# Designing a helical minibinder for Penaeus thioredoxin domain-containing protein 17

The chemical problem at this site was to fit a helical binder onto a mixed surface, where methionines and leucines lay among charged side chains, glutamines and loop backbone. Covering nonpolar groups favors association, but polar groups that lose their water usually need a new partner. The target was thioredoxin domain-containing protein 17 from Penaeus, and the binder was a 71-residue miniprotein. All structures and effects on binding described here were computed, not measured.

Target sequence: MVQKIAVEGFDAFVEAVEPFKASGKPVFVLFSGSKTSGGVSWCPDCVTAEPVVKGAVDKAAPEDAVFIYVGVGGRDFWKDPNCVFRTDARTKLKSVPTLMKYGTAQRLEEEQCAKADMVEMLFEDA

Starting binder sequence: SRTRRAFLKILRIFERIIALGMSFRSARSVASGQVIDFLAALRRAGRPALAAYYDREFKRFIERERRRLGA

Structure prediction before any mutation:
Amino acid sequence: MVQKIAVEGFDAFVEAVEPFKASGKPVFVLFSGSKTSGGVSWCPDCVTAEPVVKGAVDKAAPEDAVFIYVGVGGRDFWKDPNCVFRTDARTKLKSVPTLMKYGTAQRLEEEQCAKADMVEMLFEDA
Amino acid sequence: SRTRRAFLKILRIFERIIALGMSFRSARSVASGQVIDFLAALRRAGRPALAAYYDREFKRFIERERRRLGA
């Protein structure tokens, strides 16, 4: 069963990945616009992608994988060009949603995250 | 060879993304991430000349696809 973690913000993201950095487990991270008080992300592409990605995790991700959902913050925080998710070497995000195989150059961005076949390809262990 | 098969798998990923109706830029972006990791693994294994060979092969493939797709 794939281990699933949900956190909010950059510091929580760093803490969430830290236990797995030397574990050898595949770590996948979905970065999404944070949910508003209504429980829905401010990011329409994220709303579309989230059920696709979450559905694909149980189907296609390796049994020993870790899946981490990260809310990147509110829209104004995300739009700031100095947003830490955009500038930090571990993330270097250009857009949300981004689905990343953490520690590698492999990622899907925006509408790619809503294509189940592409998400399953990312989860595939070659 | 195992190395050649891994490289061809990356090219097939590009082709699958195009077949899904995604743009040339989108397909190049995803395949490039795969190639970056592939080349890095060859360099860590002490095979930099082979990494340079596959870097050139990927660039040739992408240019052929760009022309074919009118991108």

In the starting model, the binder's first helix and the loop after it lay against the target helix bearing Met118 and Met121. Its second helix reached the target's Gln112 and the loop from Thr104 to Gln106. Each variant was made from, and compared with, the parent sequence, meaning the best design up to that point.

## 1. I36N

The I36N variant was predicted to bind the target less avidly than the parent sequence. Ile36, on the binder's second helix, had packed against the target's Ala105. With asparagine there, the complex had no reliable pose, so new contacts could not be assigned. A polar amide was probably a poor substitute for hydrocarbon beside an alanine methyl group. Ile36 was kept.

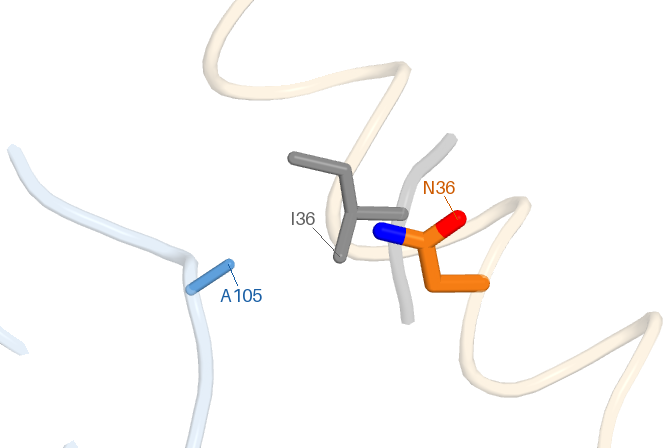
I36N beside the target's Ala105, with the old side chain in gray, the new one in orange and target residues in blue. Throughout, dashed lines are the polar contacts of just the one model drawn; some don't hold up in repeat predictions, and the text doesn't count them.

## 2. D37E

The binder was changed by D37E, and the computed result was impaired binding. Asp37, also on the second helix, had packed against the target's Thr104 and Ala105 and hydrogen-bonded to Gln106 and the Ala105 backbone. The variant's placement was uncertain. Glutamate preserved the charge, so its extra methylene may have carried the carboxylate past those partners. The mutation was dropped.

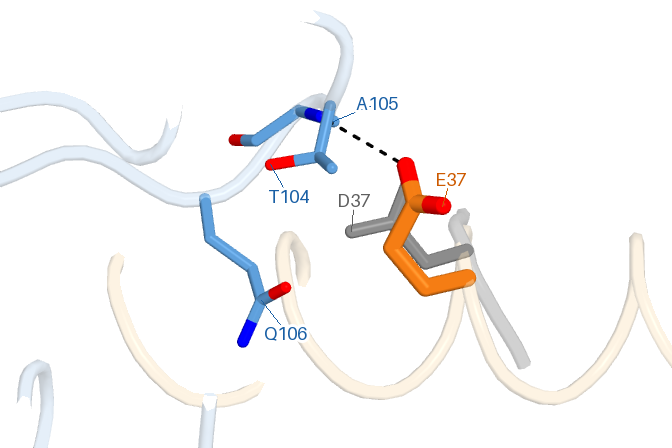
D37E near the target's Thr104, Ala105 and Gln106.

## 3. R16Q

Carrying R16Q, the modelled complex appeared less stable than that of the parent sequence. Arg16, on the binder's first helix, had rested against the target's Met121, and the glutamine variant could not be docked with confidence. Arginine offers a long aliphatic stem and a positive charge, either of which might have mattered on this acidic stretch of the target. Arg16 stayed.

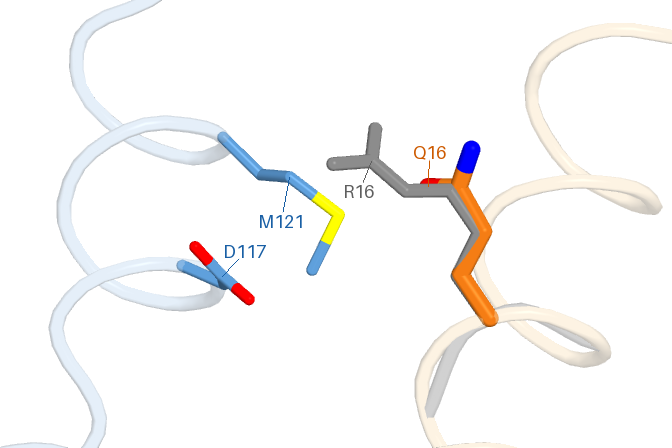
R16Q, overlaid on the earlier pose, with the target's Asp117 and Met121.

## 4. R16N+L20K

The model suggested that R16N+L20K left affinity lower than before. On the binder's first helix, Arg16 had covered the target's Met121, while Leu20 only grazed Asp117 and Met118. No dependable pose emerged. Shortening residue 16 again was a plausible cause, but the lysine's contribution could not be separated from it. Neither mutation was retained.

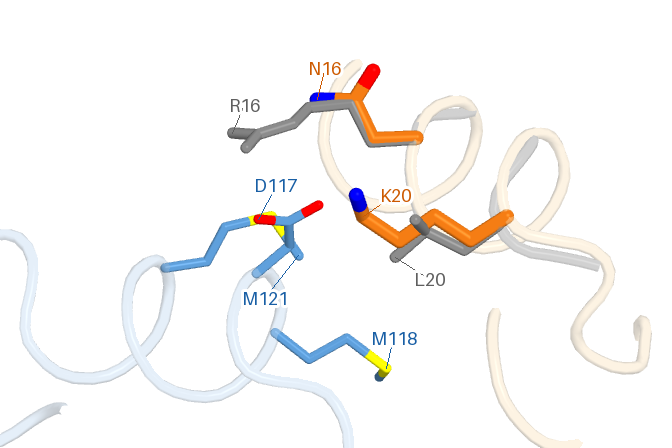
R16N+L20K, overlaid on the earlier pose, with the target's Asp117, Met118 and Met121.

## 5. S26L+V30Y

In the prediction, S26L+V30Y seemed unfavorable to binding. Both positions lay on the binder's second helix, where Ser26 had formed hydrogen bonds with the target's Gln112, backbone bonding included, and Val30 had brushed Arg107, Leu108, Gln112 and Met118. The variant's binding mode was unresolved. Leucine removed a hydroxyl and both mutations added bulk, so lost hydrogen bonding and crowding were both possible. The parent sequence stood.

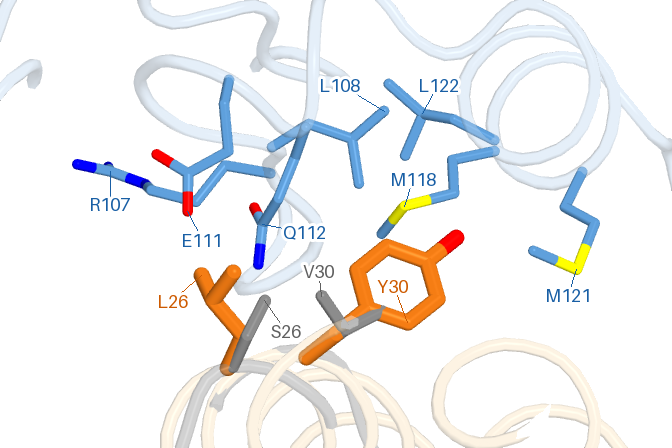
S26L+V30Y, overlaid on the earlier pose, among target residues including Leu108, Gln112 and Met118.

## 6. K9R

The binder was altered by K9R, and its predicted grip on the target stayed about as it was. Lys9, on the first helix, made only glancing contact with the target's terminal Ala126, and arginine did the same. One long, positive side chain apparently served as well as the other. Lys9 remained.

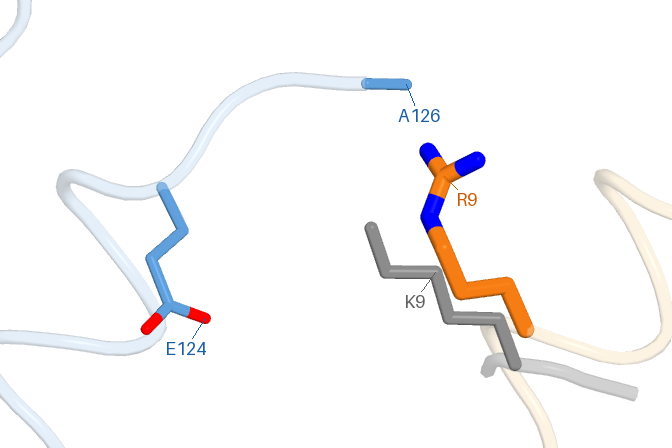
K9R near the target's Glu124 and Ala126.

## 7. D37Q

The D37Q variant was expected to bind less avidly than the parent sequence. The aspartate's hydrogen bonds to the target's Ala105 backbone and Gln106 could not be confirmed for glutamine, whose pose was unreliable. Together with D37E, this suggested that the loop suited a short side chain, since the longer ones fared worse with or without a charge. Asp37 was kept.

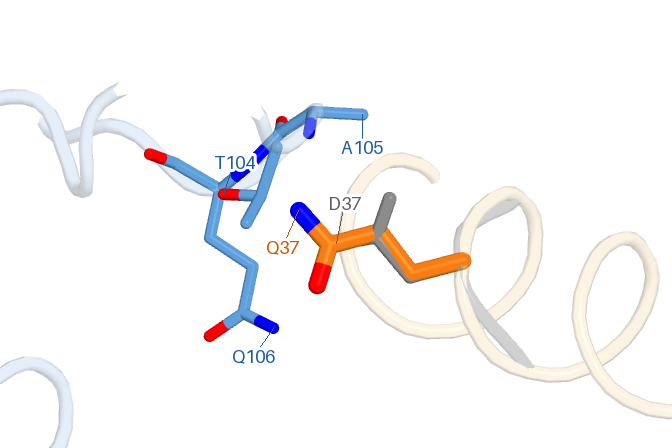
D37Q, overlaid on the earlier pose, with the target's Thr104, Ala105 and Gln106.

## 8. V30E+Q34M

V30E+Q34M was introduced into the second helix, with impaired binding as the modelled consequence. The binder's Val30 had sat loosely by the target's Leu108 and Met118, and Gln34 had packed against and hydrogen-bonded to Gln106. The variant found no convincing placement. A carboxylate among nonpolar neighbors could have been costly, and methionine gave up the amide, but neither effect was isolated. Both mutations were discarded.

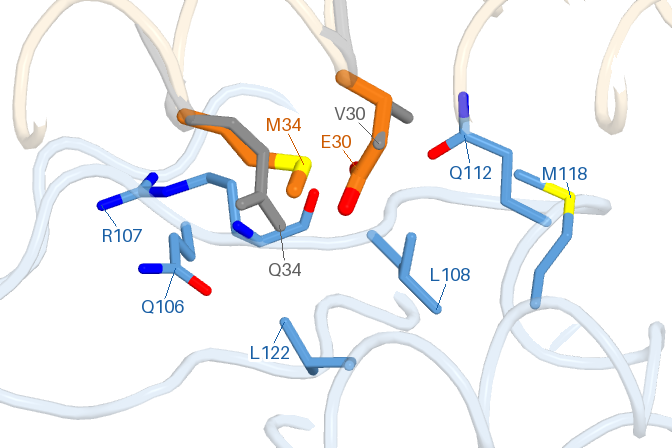
V30E+Q34M, overlaid on the earlier pose, among target residues including Gln106, Leu108 and Met118.

## 9. K9I

With K9I, the computed complex appeared less stable than that of the parent sequence. The binder's Lys9 had only skimmed the target's Ala126, and the variant's pose was uncertain, so contacts did not explain the loss. Since arginine had been tolerated, a flexible positive side chain may have suited the nearby Glu124 and Asp125 at the target's acidic end. Lys9 stayed.

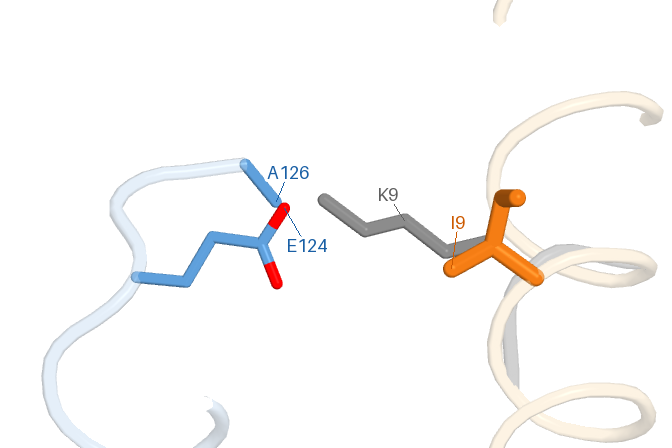
K9I, overlaid on the earlier pose, with the target's Glu124 and Ala126.

## 10. I17E+D37R

The model indicated that I17E+D37R lowered affinity. Ile17, on the binder's first helix, had packed against the target's Met118 and Met121, while Asp37 had hydrogen-bonded to the loop around Ala105. No trustworthy pose was obtained. One mutation put charge at a nonpolar contact, and the other replaced a short acid with a long base. Either could have been responsible, and neither was carried forward.

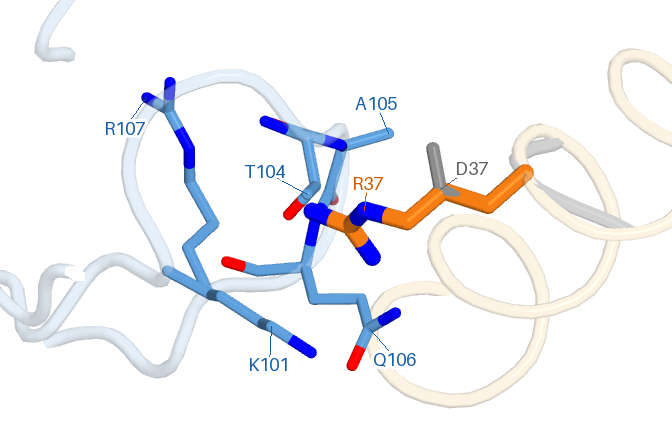
D37R, overlaid on the earlier pose, near target residues including Thr104, Ala105 and Gln106.

## 11. M22E

M22E, placed in the parent sequence, seemed favorable to predicted binding. Met22, in the loop between the binder's first two helices, had packed against the target's Gln112, Lys115 and Met118. Glutamate gave up the Gln112 contact but still packed against Lys115 and Met118, and it formed a salt bridge with Lys115. The gain probably came from pairing that charge while the glutamate's methylenes preserved some packing. This variant became the parent sequence.

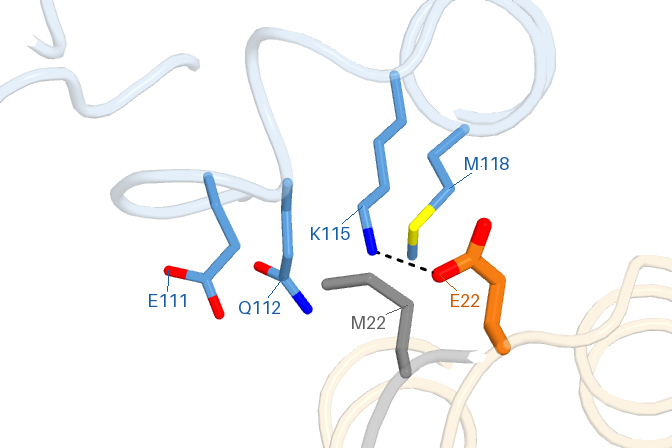
M22E with the target's Glu111, Gln112, Lys115 and Met118.

## 12. Q34Y

The binder was altered by Q34Y, and its modelled grip was greatly tightened. Gln34, on the second helix, had both packed against and hydrogen-bonded to the target's Gln106, whereas tyrosine kept only the packing. Elsewhere, the binder's Val30 settled against the target's Leu108, and Ile13 regained its starting contact with Met121. The broad ring may have seated both helices more snugly, outweighing the lost hydrogen bond. Q34Y joined M22E in the parent sequence.

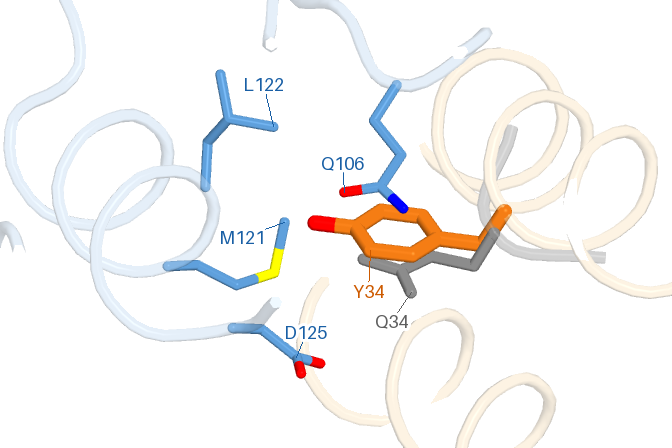
Q34Y with the target's Gln106, Met121, Leu122 and Asp125.

## 13. K9R+E22W

The K9R+E22W variant was predicted to bind far less avidly than the parent sequence. The binder's Lys9 had no persistent contact at this stage, while arginine packed against the target's Ala126. Trp22 spread across the target's Glu111, Gln112, Lys115 and Met118 but could not keep the salt bridge to Lys115. Because K9R had been neutral in an earlier background, E22W was the likelier cause, suggesting that wider contact did not replace the charge pair. Both mutations were dropped.

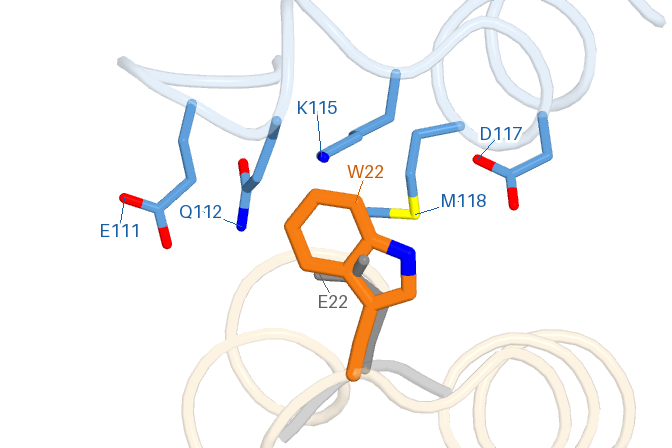
E22W among target residues including Glu111, Gln112, Lys115 and Met118.

## 14. L20D

The binder was changed by L20D, and severe impairment of binding followed in the model. Leu20, on the first helix, had by now packed against the target's Asp117. Aspartate instead contacted Lys115 and formed a salt bridge with it, while the binder's Arg16 lost its packing on Met121. The new charge pair probably could not offset the lost packing, or the placement of an acid near the target's Asp117 and the binder's own Glu22. The parent sequence was unchanged.

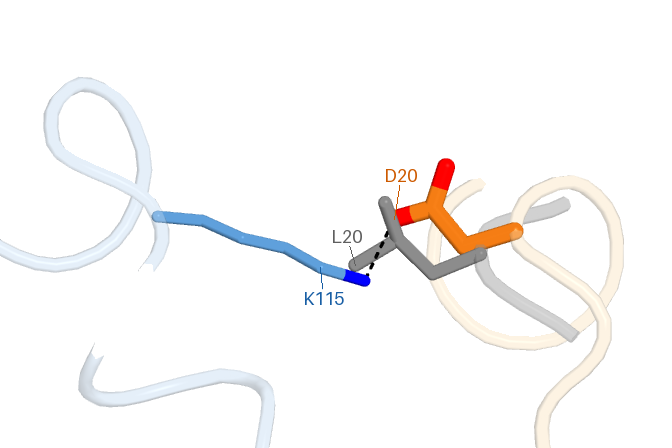
L20D beside the target's Lys115, with the earlier binder overlaid on the new pose.

## 15. I13Y+L20M

Carrying I13Y+L20M, the predicted complex appeared more stable than that of the parent sequence. Both first-helix positions kept their target partners, with Tyr13 packing on Met121 and Met20 on Asp117. The binder's Lys9 also gained a hydrogen bond to the backbone of the target's Asp125. An aromatic ring can lie well against methionine, and a flexible methionine can adapt to an uneven surface, but the gain could not be assigned to either mutation. Both entered the parent sequence.

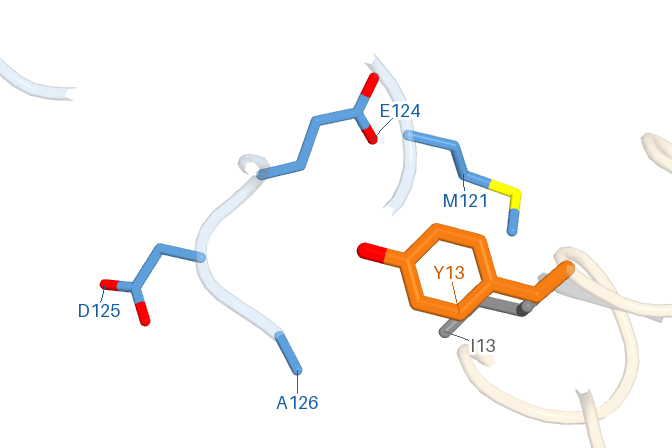
I13Y with the target's Met121, Glu124, Asp125 and Ala126.

## 16. Y13G

The model suggested that Y13G left affinity lower than before. The binder's Tyr13 had packed on the target's Met121, which glycine scarcely reached, and the hydrogen bond from Lys9 to the Asp125 backbone disappeared. Glycine presumably uncovered the methionine and may have loosened the helix. This supported a substantial side chain here, without showing that tyrosine surpassed isoleucine. Tyr13 was kept.

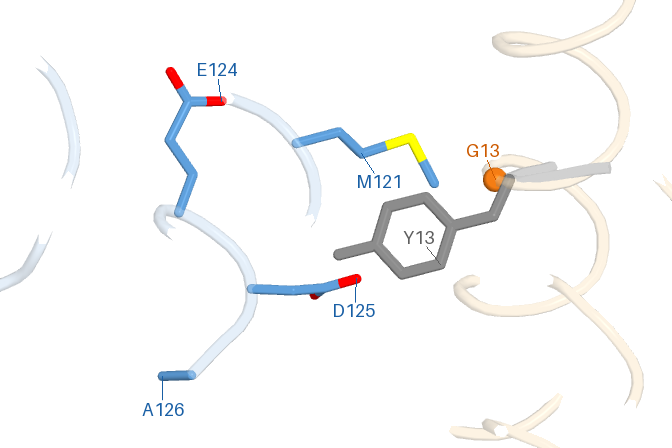
Y13G with the target's Met121, Glu124, Asp125 and Ala126.

## The final design

The best design overall was variant 15, carrying I13Y+L20M+M22E+Q34Y. It was predicted to bind far better than the starting binder, and its interface was modelled with confidence.

Final binder sequence: SRTRRAFLKILRYFERIIAMGESFRSARSVASGYVIDFLAALRRAGRPALAAYYDREFKRFIERERRRLGA

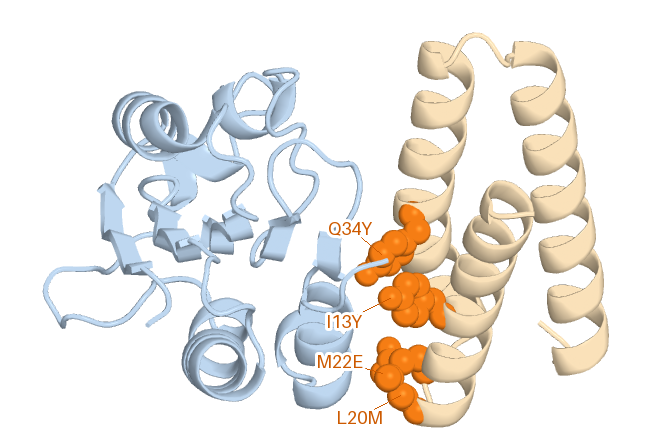
The final complex, with the target in pale blue, the binder in pale orange and the side chains that differ from the start as orange spheres.

## What the predictions favored at this site

The predictions favored covering the target's Met118 and Met121 with the binder's first helix, through a bulky residue at 13, nonpolar Ile17 and the long Arg16, which also formed a salt bridge with the target's Glu124 in the final model. Position 20 suited leucine or methionine against Asp117. Position 9 suited a long, positive side chain near the target's C-terminus, and loop position 22 suited glutamate paired with Lys115.

On the binder's second helix, the favored arrangement had Tyr34 against the target's Gln106 and Ala126, nonpolar Ile36 on Ala105, and the short Asp37 hydrogen-bonded to that same loop. Ser26 at the target's Gln112 and Val30 on Leu108 were also retained, although they were only tested in paired mutations.

The predictions argued against lengthening residue 37, shortening residue 16, and placing isoleucine at 9, glycine at 13, aspartate at 20 or asparagine at 36. Tryptophan at 22 and glutamate at 17 were suspect on less direct evidence. A salt bridge to the target's Lys115 accompanied a predicted gain from position 22, where packing on the methionine patch survived, but a large predicted loss from position 20, where some of that packing was lost.